# Nanobody substitutions against a DUF433 domain-containing protein

The target is a DUF433 domain-containing protein from Cyanophyceae.

Target sequence: MFAETSSRYVTRNPEILGGEPIITGTRTSIRAIVGLWRLGIMPEKIPNHLPHLTLAQVFDALSFYLDHQAEINDYIERNQIPNELVHPAVKAALGTV

Starting nanobody, numbered sequentially along its chain: QVQLVESGGGVVQTGDSLMLSCTVSGHTFSTLLMGWFRQTPRKQREFVAAISGSGSKTIYGNSVKGRFTVSRDNAKNMVYLRMNSLKPEDTAVYFCAVGAFDADDVTDPSRYLYWGQGTQVTVSS

Computed backbone of the complex, before any changes:
Amino acid sequence: MFAETSSRYVTRNPEILGGEPIITGTRTSIRAIVGLWRLGIMPEKIPNHLPHLTLAQVFDALSFYLDHQAEINDYIERNQIPNELVHPAVKAALGTV
Amino acid sequence: QVQLVESGGGVVQTGDSLMLSCTVSGHTFSTLLMGWFRQTPRKQREFVAAISGSGSKTIYGNSVKGRFTVSRDNAKNMVYLRMNSLKPEDTAVYFCAVGAFDADDVTDPSRYLYWGQGTQVTVSS
């Protein structure tokens, strides 16, 4: 094993999304970037949906995904469906407002 | 590019069952969150059901829970909505859609990027 420069933009922070892979300095997960790509959005167009990201960050995220597919696919699956529906008034009160 | 085509709509009687299908073409189907919505001319689009990419998790709108079942066959790139105990208030155009990746808002139509053209279901009293 050697210390490497391989992932310039991807990190894990236990306090952000429970430690799932994110773009450094953001709360944007690799699974979110992969999800857009899987919907057929070309990598060059992903920053149109996530305008705080550069194309270099997008490509690094996709490269990371290709080396960590099982992990990222599991994150995608776990985060698609909530355990219960939250009433809209309660959801607004809980925090994205 | 993801494309969705619904089928299976029709005219049925109160109490009947009907199964809708959604054929999905495009990228990797098995990772895509899929949702079913319905719309009448005078109402906003109502969430019906959603299913995770693997099919392991499902969730239903309150008005259909217990009567409708969403399922998928990833080998055939198909999503299904089985509708039992149909009522006149289930009359609507039904749409399948591909969902957003942070599904905290699974019921929010604006979070779905691609939609089918819809299939009409009419339930006679």

All structures and binding changes here are computed predictions, not experimental observations.

## S56R, D104K and T107W

Q: How does a variant with S56->R, D104->K and T107->W compare with the starting nanobody, the first incumbent?

A: It is expected to be a weaker binder and is set aside. In the incumbent, S56 in CDR2 hydrogen-bonds to target E77, while in CDR3 the D104 backbone bonds to target K91 and T107 rests on target L85. The variant cannot be placed reliably. Lysine may be repelled by K91, and tryptophan may crowd L85.

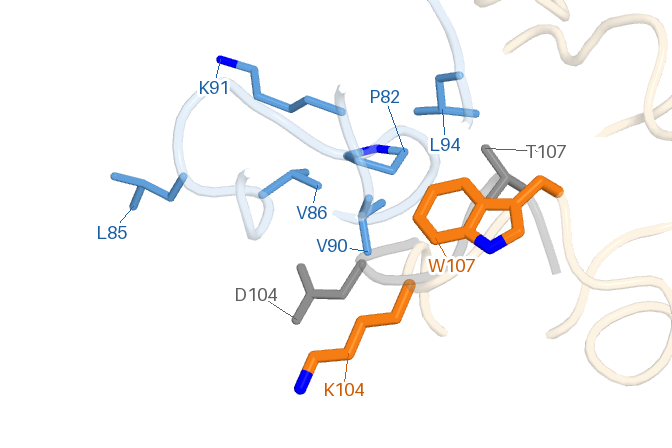
T107->W and D104->K near target L85 and K91, with old side chains gray, new ones orange and target residues blue. These views use one predicted model apiece and draw its polar contacts as dashes; the text goes by what most predictions agree on, which may be fewer bonds.

## L33A and S54D

Q: What follows from L33->A in CDR1 and S54->D in CDR2?

A: A weaker binder is expected, so the incumbent stays. L33 lies against target Q80 and I81, and S54 hydrogen-bonds to target E77. The variant's position is uncertain, but alanine probably leaves a gap, and aspartate would bring like charges together.

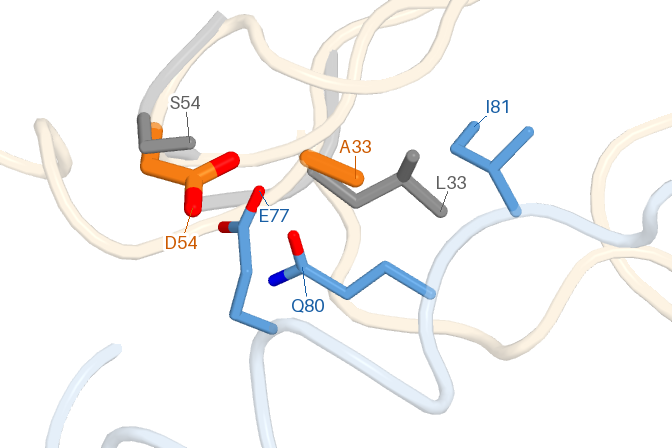
L33->A and S54->D overlaid on the incumbent's pose, with target E77, Q80 and I81.

## L33K, A50L and D102E

Q: How do L33->K, A50->L and D102->E fare together?

A: This variant is expected to bind more weakly and is dropped. The incumbent's A50 only grazes target I81, as D102 does target R31. No dependable arrangement emerges for the new residues, though lysine at 33 could be costly because it puts a charge against the hydrophobic I81.

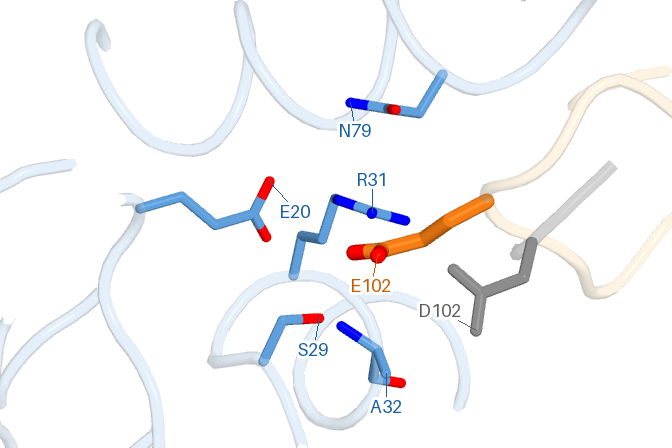
D102->E overlaid on the incumbent's pose, near target R31, A32 and N79.

## A50I, S54G and D104E

Q: What is the effect of A50->I, S54->G and D104->E?

A: The expectation is a weaker binder, and the starting design remains. Glycine removes the hydroxyl that bonds to target E77, isoleucine adds bulk near target I81, and glutamate keeps the negative charge near target K91. With the variant's placement unresolved, the cause is unclear.

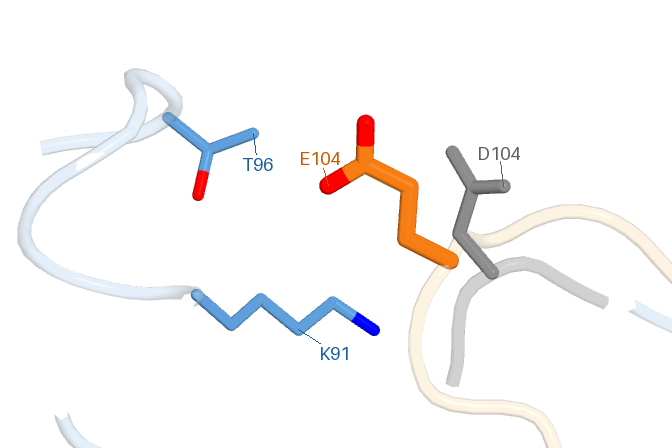
D104->E overlaid on the incumbent's pose, with target K91 and T96.

## T28N, T31F and S54R

Q: What happens with T28->N and T31->F in CDR1, plus S54->R in CDR2?

A: The variant is expected to be a much stronger binder and becomes the incumbent. Where T28 simply touched target R38, N28 also hydrogen-bonds to its side chain and backbone. F31 gives up threonine's hydrogen bond to R38 but stays against it and reaches target N73. R54 keeps the backbone bond to target E77 and adds a salt bridge to target D74.

The nanobody shifts, bringing S56 into fuller contact with E77, while I59 leaves target E84 and L85 and V98 leaves target L39. Arginine plausibly suits this acidic stretch of helix, but the substitutions share the credit.

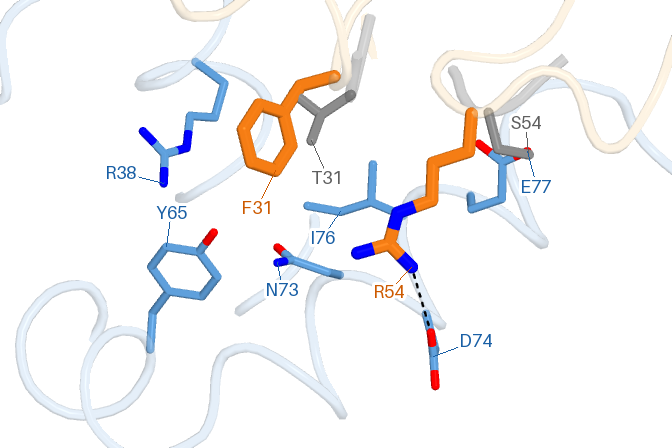
T31->F and S54->R with target R38, N73, D74 and E77.

## G53K, R54N and Y114M

Q: Where do G53->K, R54->N and Y114->M lead?

A: They give what is expected to be a much weaker binder, and none is kept. The G53 backbone bonds to target E77 and Q80, perhaps leaving little room for lysine. Asparagine cannot replace the R54 salt bridge to target D74. Y114 in CDR3 only brushes target L39 at this stage. The variant has no trustworthy modelled position.

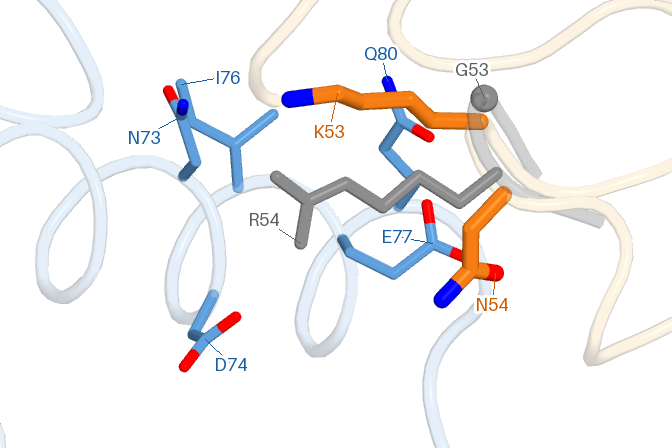
G53->K and R54->N overlaid on the incumbent's pose, with target D74, E77 and Q80.

## L32Y and V106I

Q: How does the nanobody respond to L32->Y in CDR1 and V106->I in CDR3?

A: A stronger binder is expected, and both substitutions carry forward. Y32 lies on target L39 and I106 on target I81, as their predecessors did. Elsewhere, F101 gains contact with target R31, and Y114 hydrogen-bonds to the L39 backbone. The larger side chains may fill the interface better and settle CDR3.

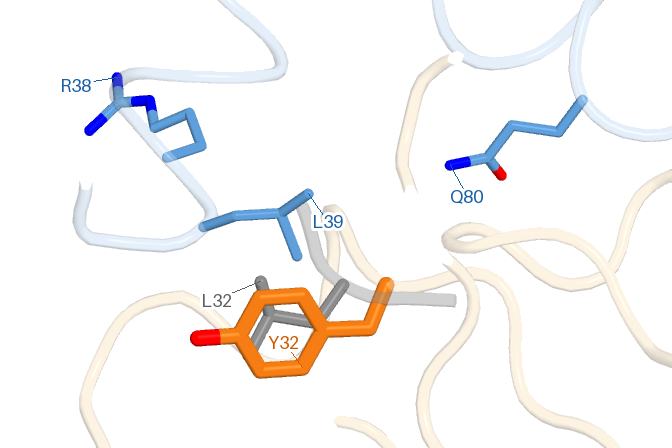
L32->Y with target R38, L39 and Q80.

## L33M, R111E and L113A

Q: What comes of L33->M together with R111->E and L113->A in CDR3?

A: This variant is expected to be a stronger binder and takes over as incumbent. M33 keeps leucine's contacts with target Q80 and I81. Position 111 has no lasting target contact before or after, and A113 gives up leucine's contact with target L39.

Framework F47 now meets target L85 and I59 meets target P82 and E84, while I106 leaves I81. Flexible methionine may ease this rearrangement while still filling its hydrophobic site, but the contacts do not single out a cause.

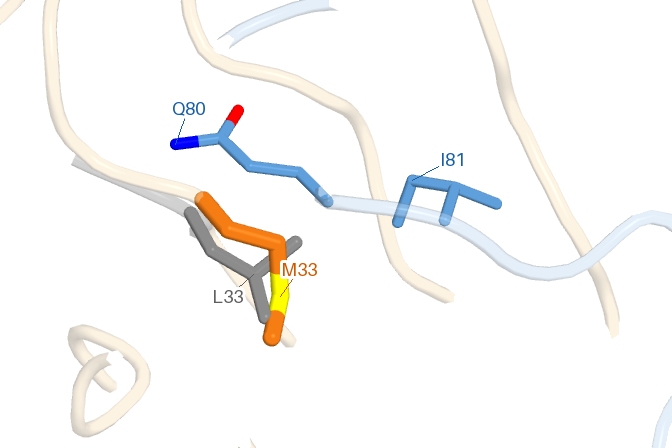
L33->M with target Q80 and I81.

## R54M, G55K and G99V

Q: What results from R54->M, G55->K and G99->V?

A: Binding is expected to be much weaker, and the incumbent holds. R54 lies along target N73 and E77 and pairs with target D74; methionine offers a long chain without the charge. G55 and G99 merely skim target E77 and L39, respectively, so their replacements might disturb loop shape. The variant cannot be positioned with confidence.

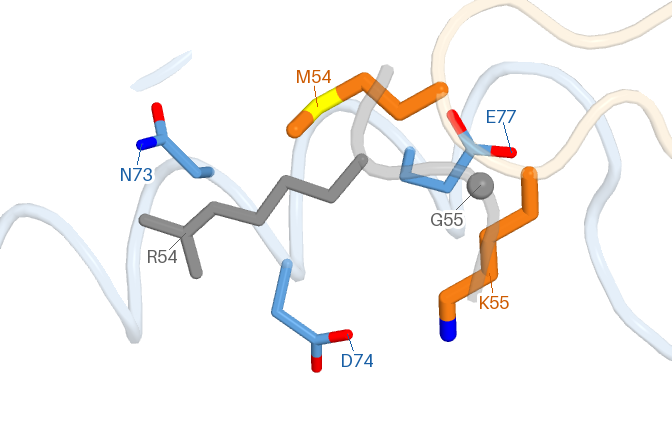
R54->M and G55->K with target N73, D74 and E77.

## K57L, F101M and Y114V

Q: How does a variant with K57->L, F101->M and Y114->V compare?

A: It is expected to be a much weaker binder and is discarded. The nanobody adopts a different pose. L57 touches target P82, whereas K57 touched target I81 and bonded to the target R78 backbone. F101 sat on target A32 and G35; M101 meets target R31, G35 and I76. V114 touches target L39 but loses tyrosine's bond to its backbone. Hydrophobic contact apparently does not make up for the polar anchors and ring removed.

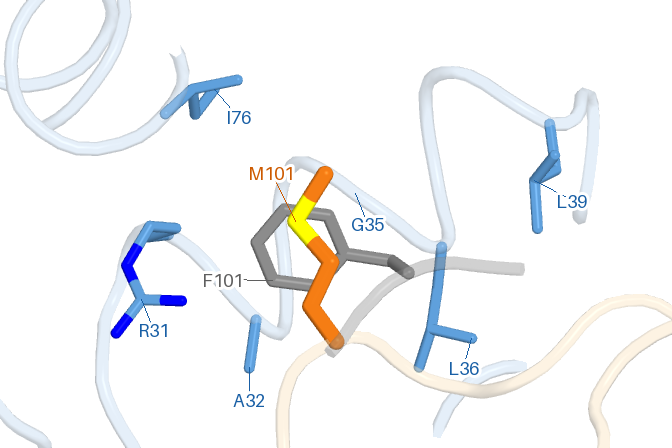
F101->M with target R31, A32, G35 and I76.

## S56D, I106T and Y114A

Q: What do S56->D, I106->T and Y114->A do?

A: A much weaker binder is expected, so they are not adopted. No reliable complex emerges. Aspartate probably repels target E77, to which S56 hydrogen-bonds. Threonine is smaller and more polar than I106, which now covers target P82 and L85, and alanine lacks tyrosine's reach to the target L39 backbone.

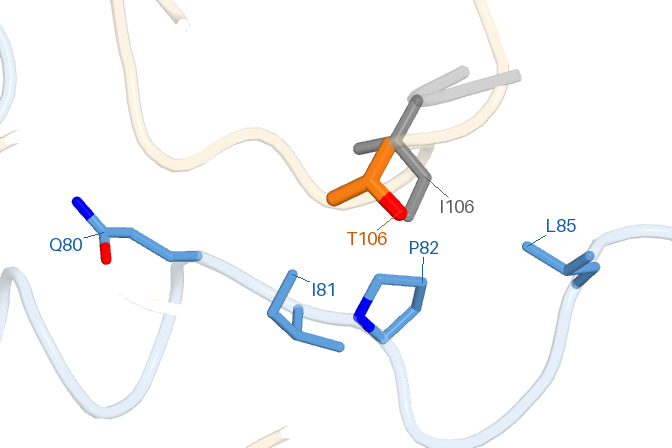
I106->T overlaid on the incumbent's pose, with target I81, P82 and L85.

## F31A, G55A and Y114D

Q: What is the outcome of F31->A, G55->A and Y114->D?

A: The variant is expected to bind much more weakly, leaving the incumbent in place. Binder A31 keeps contact with target R38 and the backbone bond to target Q80, but loses target N73. A55, like glycine, hardly meets target E77, and D114 loses hold of target L39.

As the pose shifts, hydrogen bonds from N28 and Y32 to R38 disappear, as does the R54 salt bridge to target D74. The rings may therefore help position other contacts.

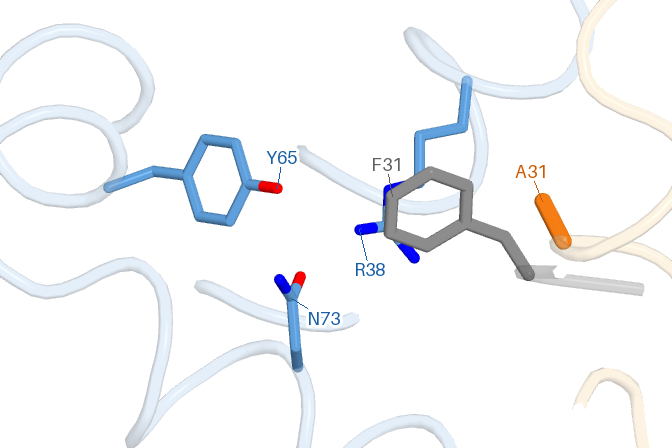
F31->A with target R38, Y65 and N73.

## N28S, R54Y and F101M

Q: How do N28->S, R54->Y and F101->M affect the design?

A: The expected result is a much weaker binder, which is not retained. Its placement is uncertain. Serine may be too short for the N28 bonds to target R38, tyrosine cannot form a salt bridge with target D74, and methionine lacks the flat face that F101 lays on target A32 and G35.

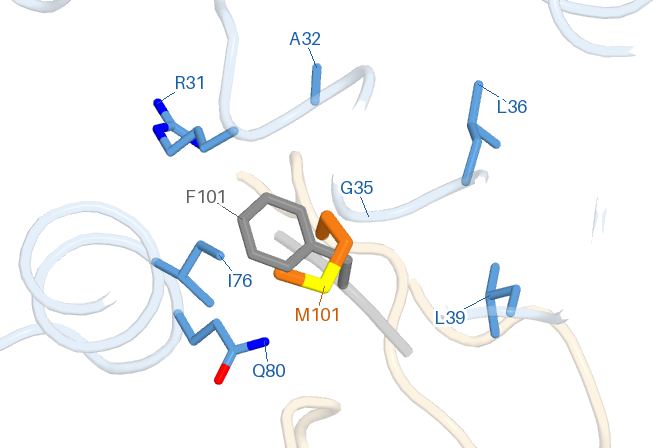
F101->M near target A32, G35 and L36.

## G53S and F101K

Q: What happens when G53->S accompanies F101->K?

A: This too is expected to be a much weaker binder, and the incumbent stands. The variant finds no well-defined position. Even serine may crowd the close approach of G53 to target E77 and Q80. Lysine would put a charge on the nonpolar patch at target A32 and G35, near the positive target R31.

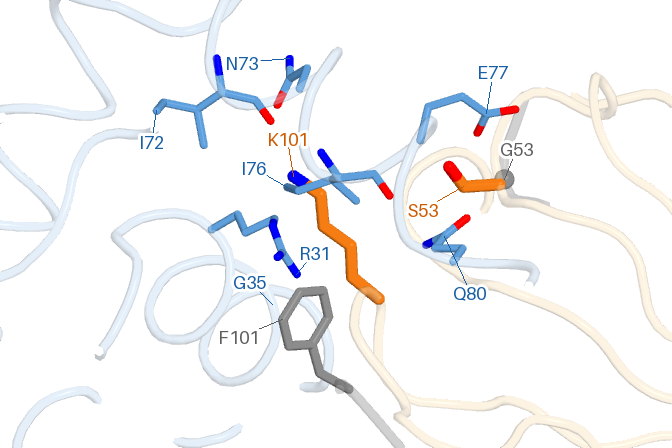
F101->K and G53->S overlaid on the incumbent's pose, with target R31, G35, E77 and Q80.

## S52T, S56M and F101H

Q: How does the combination of S52->T, S56->M and F101->H fare?

A: Much weaker binding is expected, and it is set aside. Both serines hydrogen-bond to target E77; threonine keeps a hydroxyl but adds a branch, while methionine removes the hydroxyl. Histidine offers target A32 and G35 a smaller, more polar ring. Any of these could matter, since the variant's arrangement is unresolved.

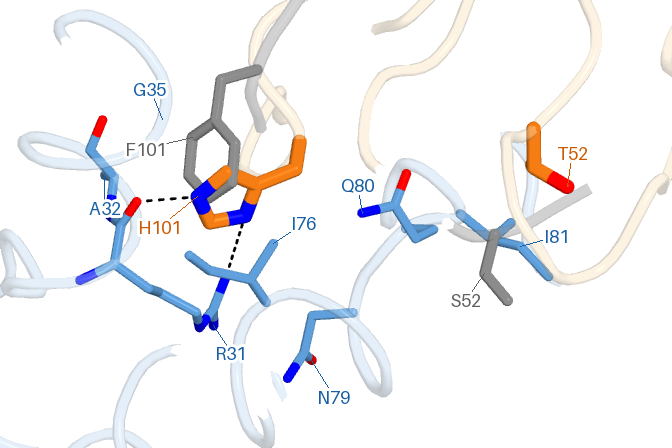
F101->H and S52->T with target A32, G35, Q80 and I81.

## Y32F, I59T and D102Y

Q: What follows from Y32->F, I59->T and D102->Y?

A: The variant is expected to be a much weaker binder and does not replace the incumbent. F32 touches target R38 and L39 but loses tyrosine's bond to the R38 backbone. I59 in CDR2 spans target I81, P82, E84 and L85, whereas T59 keeps only I81. Y102 trades a salt bridge with target R31 for contact with target A32 and L50, which seemingly does not offset the losses.

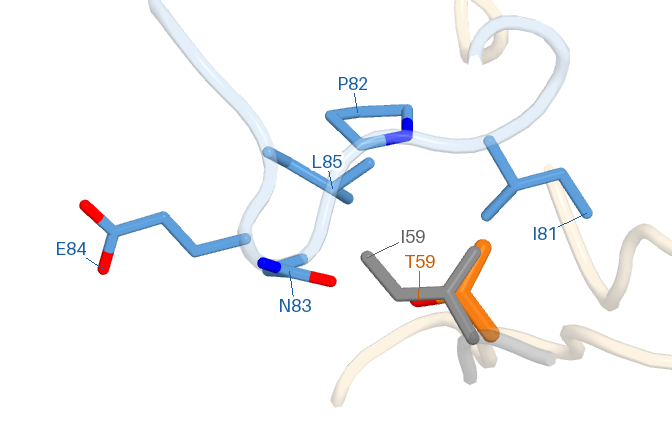
I59->T with target I81, P82, E84 and L85.

## N28S, F31A and I59T

Q: What is the effect of N28->S, F31->A and I59->T?

A: A much weaker binder is expected, and the incumbent is unchanged. S28 touches target R38 without asparagine's hydrogen bonds, and binder A31 no longer reaches target N73. T59 keeps target I81 and L85 but loses P82 and E84. Although I106 regains I81, the smaller side chains probably leave the interface underfilled.

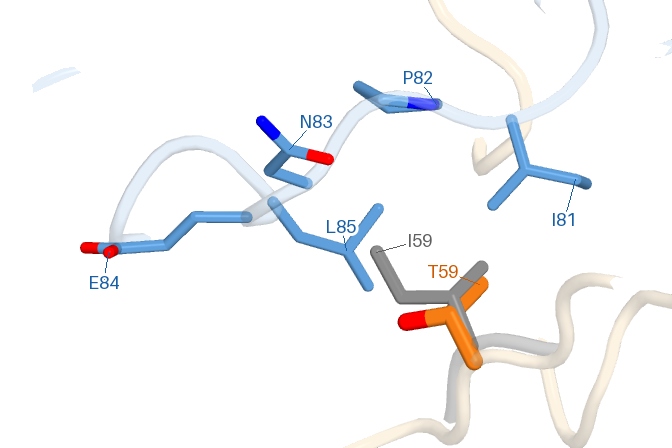
I59->T beside the target loop from I81 to L85.

## The final design and the target's preferences

The best design carries T28->N, T31->F, L32->Y, L33->M, S54->R, V106->I, R111->E and L113->A. It is expected to be a much stronger binder than the start, and its interface is modelled with confidence.

Final sequence: QVQLVESGGGVVQTGDSLMLSCTVSGHNFSFYMMGWFRQTPRKQREFVAAISGRGSKTIYGNSVKGRFTVSRDNAKNMVYLRMNSLKPEDTAVYFCAVGAFDADDITDPSEYAYWGQGTQVTVSS

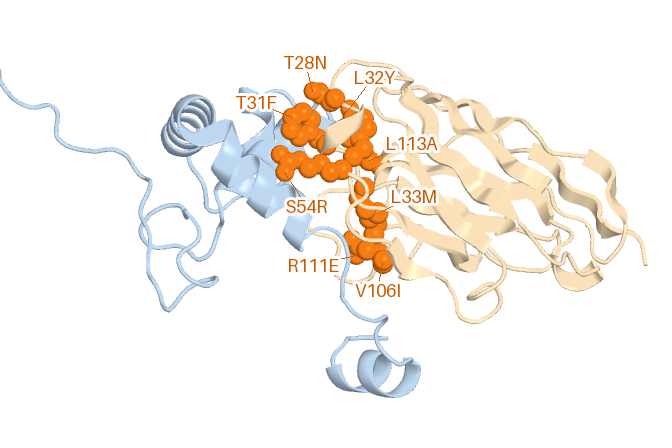
The final complex, with the target pale blue, the nanobody pale orange and side chains that differ from the start as orange spheres.

Every variant combines substitutions, so preferences at individual positions are inferences. Around target R38 and L39, the predictions favor hydrogen-bonding side chains with enough reach: asparagine at binder position 28 and tyrosine at 32 and 114. They also favor phenylalanine at 31, against target R38 and N73, and at 101, against target A32 and G35.

At the acidic target residues D74 and E77, they favor arginine at binder position 54, glycine at 53, and serines at 52 and 56. Along the target loop from Q80 to L85, they favor substantial hydrophobic side chains: M33, F47, I59 and I106. Binder D102 and D105 pair with target R31 and K91, respectively, and K57 bonds to the target R78 backbone.

The predictions argue against acidic residues facing target E77, any side chain at binder position 53, removing the charge at 54, replacing the aromatics at 31, 101 or 114, and small or polar residues at 33, 59 and 106.